# Side-chain replacements in a nanobody against PTS sugar transporter subunit IIB

Target, PTS sugar transporter subunit IIB from Coriobacteriales: MANKRVIIACGNGVATSTVVAAKVKDYCAANGVSIDVTQCRMIELHDKADDYDLVVTTGKFSDPDIKTPCIMAISLLTGINEEPTLQKIVAALQD

Starting nanobody: QVQLVESGGGLVQAGGSLRLSCAASGFTISTYTVAWYRQAPGKEREWVAAISSGGDETRYADSVKGRFTISRDNAKNTVYLQMNSLKPEDTAVYYCNVFREDGGDLDEEYWGQGTQVTVSA

The target site comprised the stretch from Ile71 to Ile80, the helical Thr85 and Lys88, loops at Asn12–Thr16 and Thr58–Lys60, and the strand residue Arg41. Residues are numbered sequentially along each chain, without an antibody numbering scheme. All structures and binding effects were model predictions, and experiments might show otherwise. Each round altered the best binder so far, termed the parent sequence.

## Round 1

The replacement was phenylalanine 99 to tyrosine, in CDR3 of a starting design that could not be reliably placed on the target. The resulting binder was predicted to bind more tightly and became the parent sequence. Tyr99 lay against target Ile74 and Ser75 and hydrogen-bonded to Thr78 and the Ile80 backbone. The added hydroxyl probably anchored the ring among these polar partners.

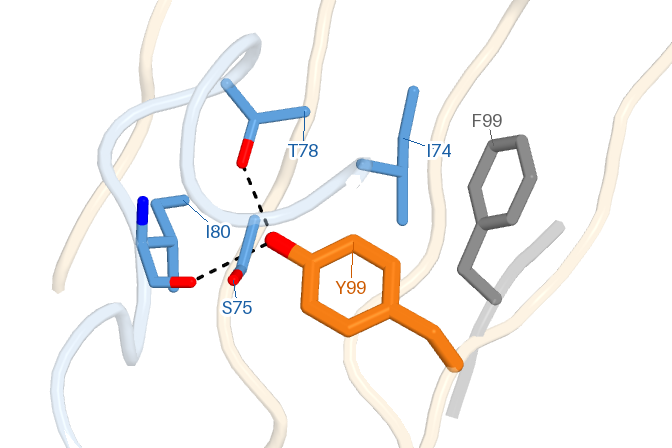
Phenylalanine 99 to tyrosine near target Ile74, Ser75, Thr78 and Ile80, with the old side chain gray, the new one orange and target residues blue. Dashes in these pictures mark polar contacts in a single prediction; the text follows the consensus of the predictions, so the two can differ.

## Round 2

Serine 52 to glutamate, in CDR2, accompanied tyrosine 99 to tryptophan. Ser52 had grazed target Ile80, while Tyr99 had made the contacts just described. The variant was expected to fall far short of the parent sequence in binding. No reliable pose emerged. A charge beside nonpolar Ile80, a larger ring lacking the hydroxyl, or both could have been responsible.

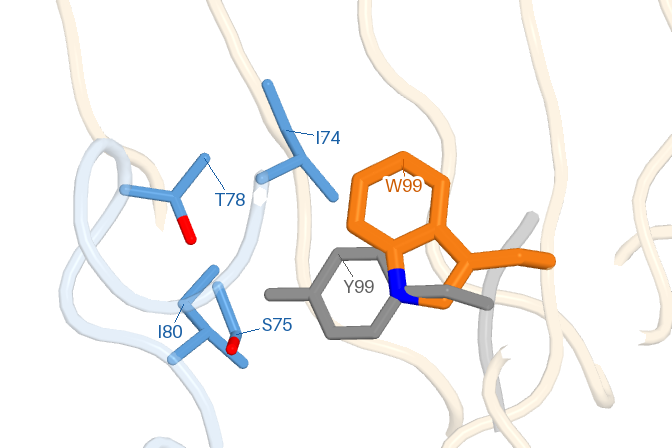
Tyrosine 99 to tryptophan, with target Ile74, Ser75, Thr78 and Ile80.

## Round 3

Arginine 59 to leucine changed a CDR2 residue that had rested on target Thr78 and Ile80. The modelled complex was much looser than with the parent sequence, and its arrangement was uncertain. Leucine is nonpolar enough for Ile80, so arginine's reach or polar tip probably mattered.

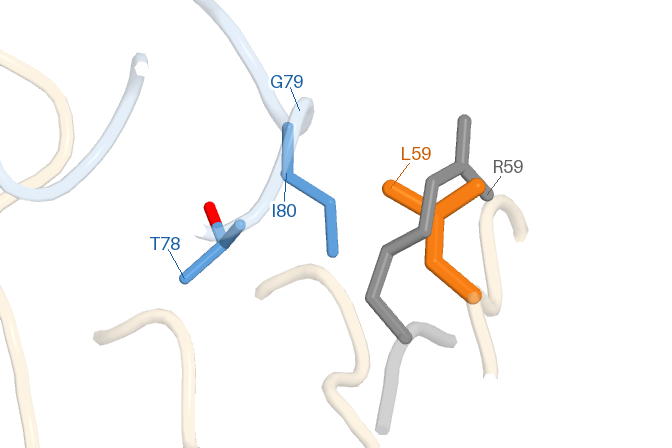
Arginine 59 to leucine, with target Thr78, Gly79 and Ile80.

## Round 4

Tyrosine 99 to leucine was paired with glutamate 101 to tyrosine. Tyr99 had hydrogen-bonded to target Thr78 and Ile80, and Glu101 had lain against Asn81. The result was a looser predicted binder. The pose moved, Leu99 retained only target Ile74, and Tyr101 scarcely reached Asn81. Losing the hydrogen bonds at position 99 plausibly contributed.

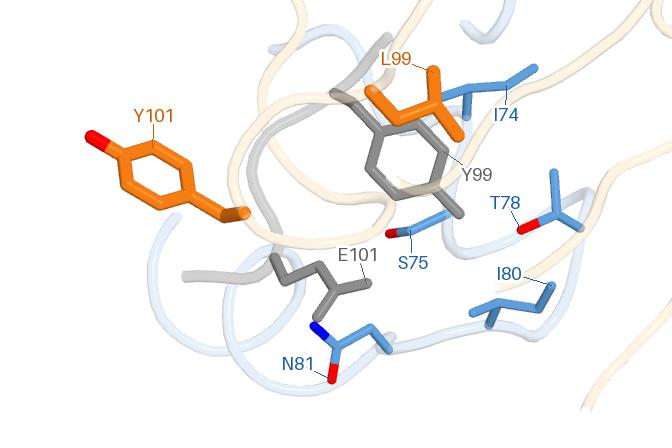
Tyrosine 99 to leucine and glutamate 101 to tyrosine, with target Ile74, Ser75, Thr78, Ile80 and Asn81.

## Round 5

Serine 52 to threonine and aspartate 102 to alanine altered residues that had only brushed target Ile80 and Pro84, respectively. The variant was expected to bind less well than the parent sequence. Thr52 packed on Ile80 and Ala102 remained marginal. In the shifted pose, binder Trp111 met target Lys60 while binder Glu101 left Asn81. These contacts did not clearly explain the decline.

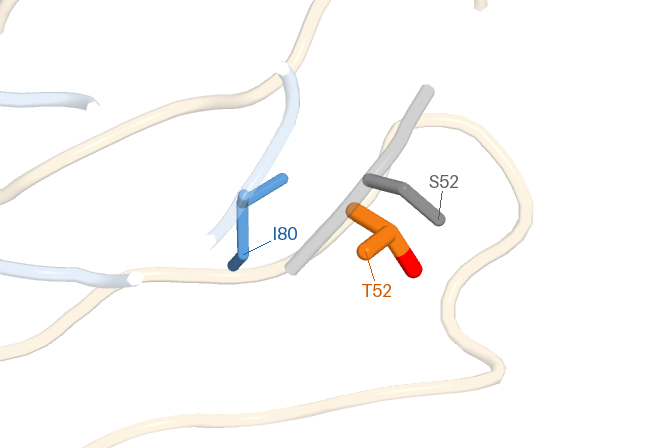
Serine 52 to threonine, with target Ile80.

## Round 6

Glutamate 57 to aspartate, in CDR2, was combined with leucine 106 to aspartate, in CDR3. Glu57 had packed on target Ile80, and Leu106 had no persistent contact. The predicted complex was much tighter, and both replacements entered the parent sequence.

Asp57 only grazed Ile80, and Asp106 stayed clear of the target. In the binder framework, however, Tyr37 now met target Val14, and Arg45 hydrogen-bonded to the backbone of Asn12 and Ala15. Binder Glu101 lost its packing on target Asn81. The benefit was probably indirect, perhaps through loop conformation, and could not be assigned to either replacement.

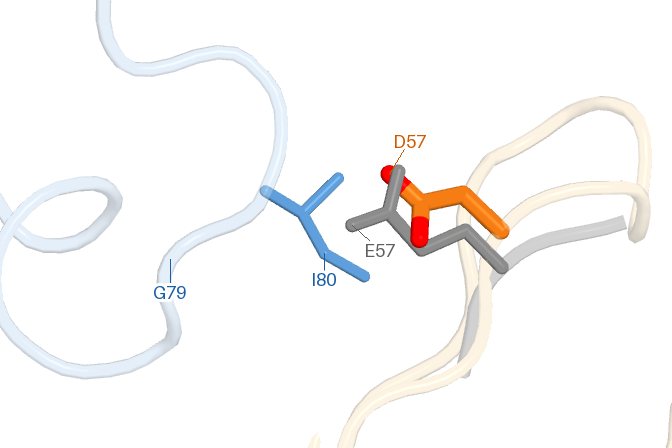
Glutamate 57 to aspartate, with target Gly79 and Ile80.

## Round 7

The replacements were threonine 33 to serine, in CDR1, and aspartate 107 to serine. Thr33 had rested on target Ile80. Asp107 had formed a salt bridge with target Lys88, a backbone hydrogen bond to Lys60 and packing on Met72. Predicted binding was far weaker. Ser33 scarcely touched Ile80, Ser107 disengaged, and the framework lost contacts with target Asn12–Val14. Either replacement might have unsettled the interface.

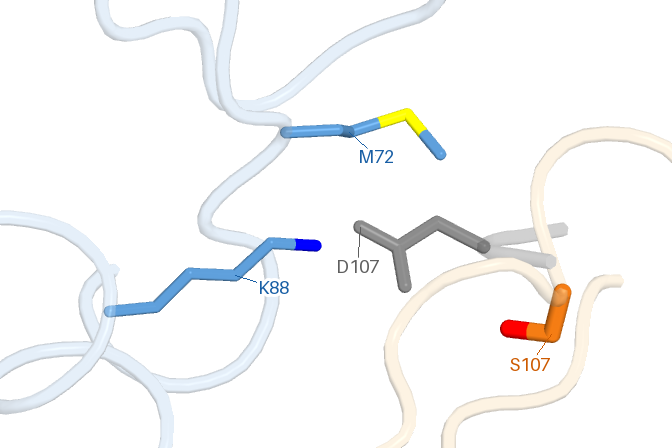
Aspartate 107 to serine, with target Met72 and Lys88.

## Round 8

Glutamate 101 to tryptophan accompanied aspartate 107 to glutamine. In this parent sequence, Glu101 had lain along target Met72–Ser75, hydrogen-bonding to the Ile74 and Ser75 backbone, to Ser75 and Thr85, and to Asn81. Asp107 had paired with target Lys88. The variant was expected to trail the parent in binding. Trp101 lay instead on target Pro84, Thr85 and Lys88, and Gln107 kept only Met72. The new packing apparently did not compensate for the lost polar bonds.

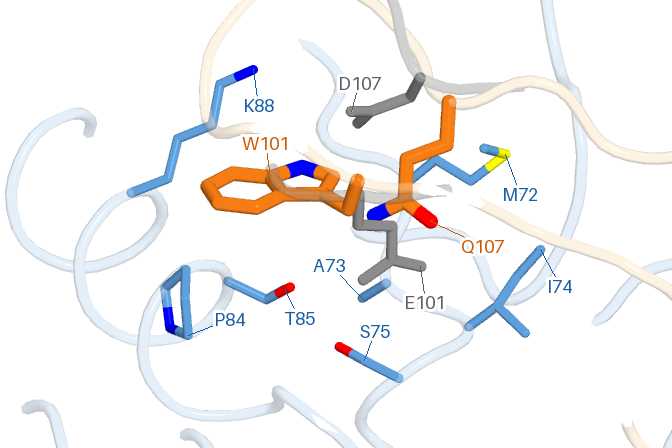
Glutamate 101 to tryptophan and aspartate 107 to glutamine, with target Met72–Ser75, Pro84, Thr85 and Lys88.

## Round 9

Threonine 33 to serine was made alone, removing a methyl group from a residue that had contacted target Ile80. The modelled complex was much looser. Ser33 only brushed Ile80, binder Ala50 also left it, and binder Arg45 lost its bond to target Asn12. The methyl probably helped seat Ile80, and its removal could have sufficed for the outcome of round 7.

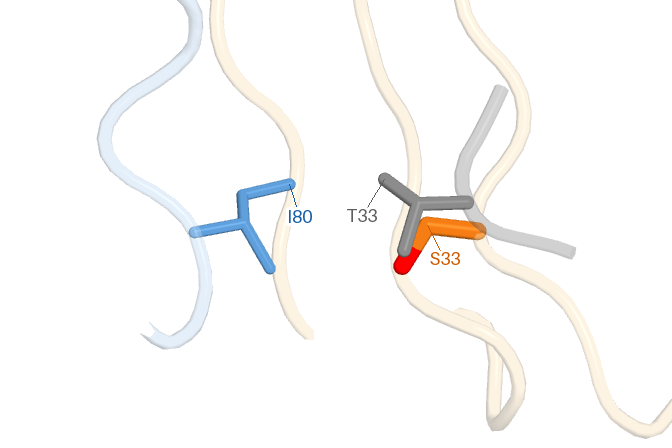
Threonine 33 to serine, with target Ile80.

## Round 10

Glycine 103 to serine was paired with aspartate 107 to valine. Gly103 had grazed target Pro84 and Lys88, and Asp107 had engaged Lys60, Met72 and Lys88. This gave a looser predicted binder. Ser103 made no lasting contact, and Val107 retained only Met72. Binder Glu101 took over the Lys88 salt bridge but left target Met72, Ala73 and the Ile74 backbone, apparently a poor exchange.

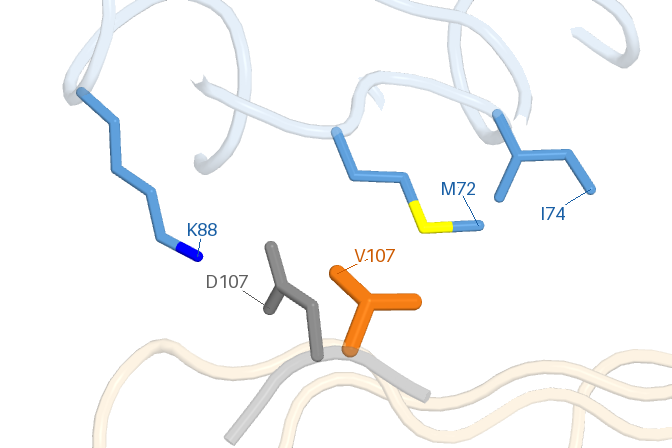
Aspartate 107 to valine, with target Met72, Ile74 and Lys88.

## Round 11

Aspartate 57 to phenylalanine was combined with arginine 59 to tyrosine. Asp57 had skimmed target Ile80, while Arg59 had packed on it and hydrogen-bonded to the Gly79 backbone. The variant was expected to bind far more weakly, and it could not be placed reliably. As in round 3, losing arginine was a plausible cause, although Phe57 may have contributed.

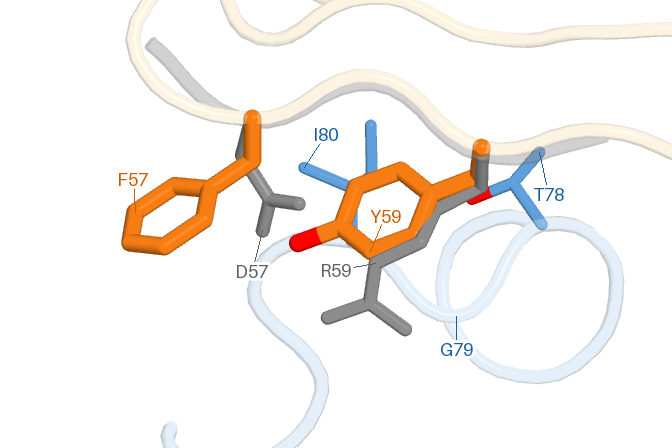
Arginine 59 to tyrosine and aspartate 57 to phenylalanine, superimposed on the parent pose with target Thr78, Gly79 and Ile80.

## Round 12

Threonine 33 to serine and serine 52 to arginine changed residues that had touched target Ile80, Ser52 only lightly. The predicted complex was much looser and had no dependable pose. Ser33 had been costly alone, so any further penalty from a long, charged Arg52 remained uncertain.

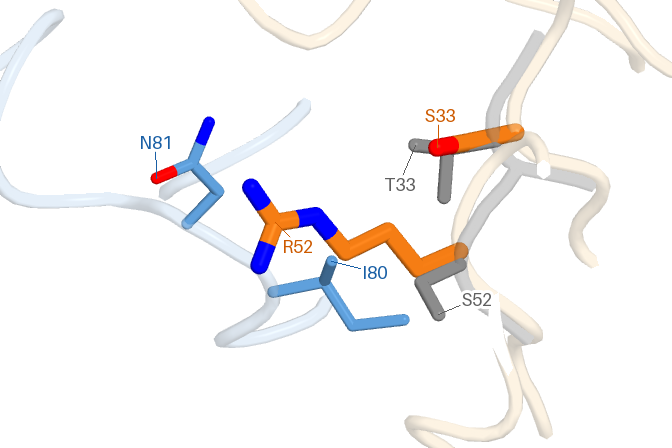
Serine 52 to arginine and threonine 33 to serine, with target Ile80 and Asn81.

## Round 13

Tyrosine 99 to tryptophan accompanied aspartate 107 to lysine. Tyr99 had contacted target Ile74, Ser75, Thr78 and Ile80, and Asp107 had paired with Lys88. The binder was computed to be far weaker. In a displaced pose, Trp99 kept only target Ile74, Lys107 grazed Met72, and the framework lost contacts with Val14 and Ala15. The missing hydroxyl and a positive charge near target lysines were both plausible causes.

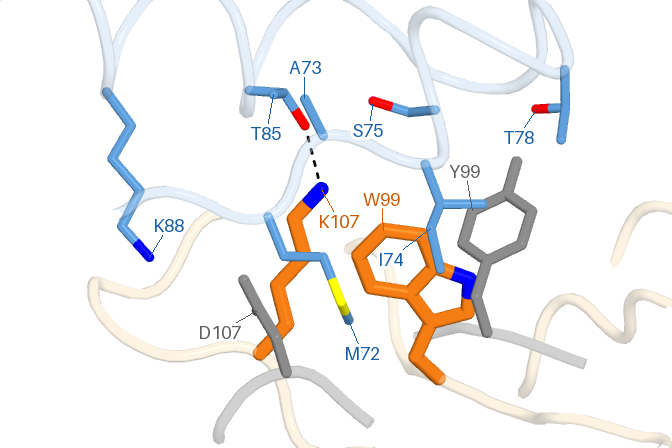
Tyrosine 99 to tryptophan and aspartate 107 to lysine, with target Met72–Ser75, Thr78, Thr85 and Lys88.

## Round 14

Glutamate 101 to arginine was paired with aspartate 107 to serine. Glu101 had hydrogen-bonded to target Ile74, Ser75, Asn81 and Thr85, while Asp107 had engaged Lys60, Met72 and Lys88. The variant was expected to surpass the parent sequence in binding, and both replacements were kept.

Arg101 made no stable contact, but binder Asp102 moved onto target Met72 and Ala73 and bonded to the Ile74 backbone. Ser107 lost the salt bridge, kept its other contacts and added a hydrogen bond to target Lys60. CDR3 apparently rearranged so that a neighboring carboxylate assumed the role of Glu101. Neither replacement was tested alone.

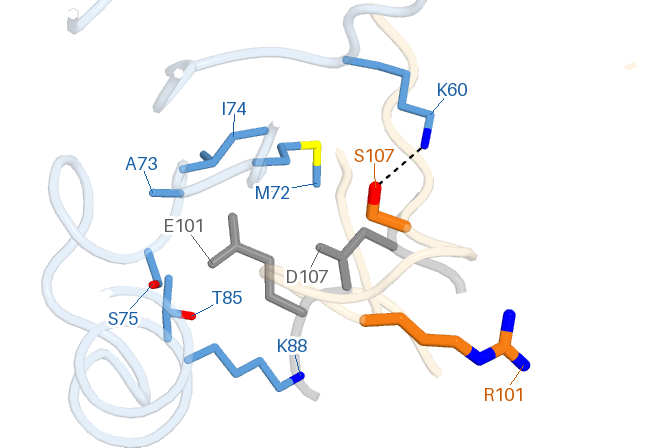
Glutamate 101 to arginine and aspartate 107 to serine, with target Lys60, Met72–Ser75, Thr85 and Lys88.

## Round 15

Arginine 100 to leucine and glycine 104 to methionine altered residues that had brushed target Met72 and Lys88, respectively. The modelled complex was looser. The new side chains remained equally marginal, so contacts offered no explanation. Losing glycine's flexibility may have disturbed the loop.

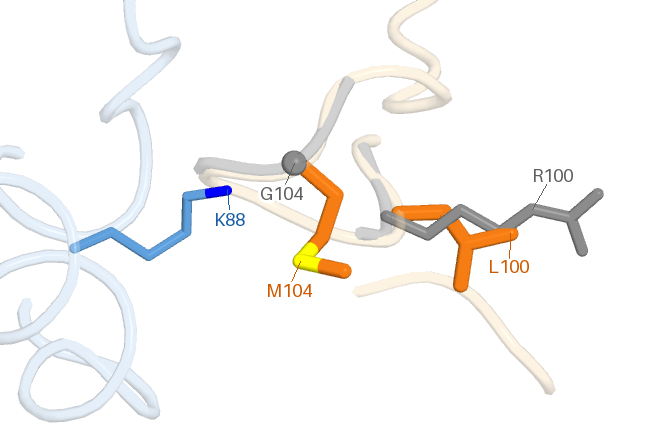
Glycine 104 to methionine and arginine 100 to leucine, with target Lys88.

## Round 16

Serine 107 to tyrosine changed a residue that had hydrogen-bonded to target Lys60 and rested on Met72. The result was a weaker predicted binder. Tyr107 packed on target Lys60, Met72 and Ile74 but made no hydrogen bonds. Binder Asp102 left target Met72, and binder Trp111 left Val14. Although hydrogen bonds appeared elsewhere, the ring probably suited this position less than a small polar group.

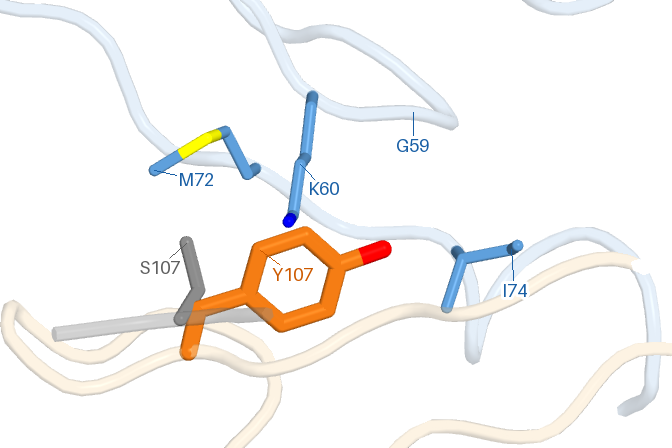
Serine 107 to tyrosine, with target Gly59, Lys60, Met72 and Ile74.

## Round 17

Tyrosine 99 to leucine was combined with serine 107 to aspartate. Tyr99 had hydrogen-bonded to target Thr78, and Ser107 to Lys60. The variant was expected to fall far below the parent sequence in binding, and no reliable pose was found. Earlier parents had accommodated Asp107, which pointed toward Leu99, although aspartate may have suited the rearranged loop poorly.

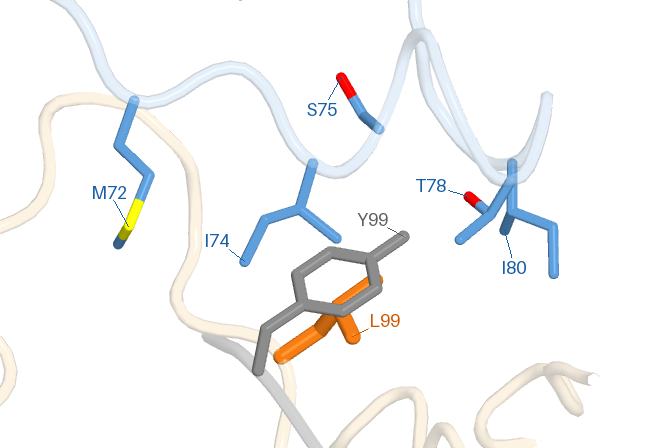
Tyrosine 99 to leucine, with target Met72, Ile74, Ser75, Thr78 and Ile80.

## Resulting design and interface preferences

The best design came from round 14: QVQLVESGGGLVQAGGSLRLSCAASGFTISTYTVAWYRQAPGKEREWVAAISSGGDDTRYADSVKGRFTISRDNAKNTVYLQMNSLKPEDTAVYYCNVYRRDGGDDSEEYWGQGTQVTVSA

It differed from the start by Asp57, Tyr99, Arg101, Asp106 and Ser107. It was predicted to bind far better, with a confidently modelled interface.

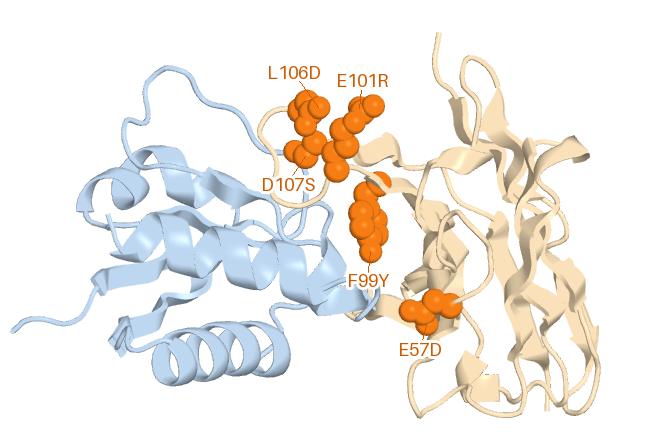
The final complex, with the target pale blue, the binder pale orange and side chains differing from the start as orange spheres.

The predictions favored tyrosine at binder position 99, combining a ring against target Ile74 and Ser75 with a hydrogen bond to Thr78. Around target Ile80, they favored binder Thr33 with its methyl group and the long Arg59, which also bonded to the Gly79 backbone. Ser52 was retained, although its alternatives were tested only in pairs.

They also favored a CDR3 carboxylate, first Glu101 and finally Asp102, bonding to the backbone of target Ile74 and Ser75 and to the Ser75 and Thr85 hydroxyls. A small polar residue at binder position 107 suited target Lys60 and Met72, and the Lys88 salt bridge was dispensable in the final loop. Framework Tyr37, Glu44, Arg45 and Trp111 covered target Asn12–Ala15, with Glu44 also pairing with target Arg41, but these positions were never varied.

The predictions disfavored trimming Thr33, exchanging Tyr99 or Arg59, and placing bulky or nonpolar groups at position 107, although much of this evidence came from paired replacements. Extra packing was generally not favored when it came at the expense of these hydrogen bonds.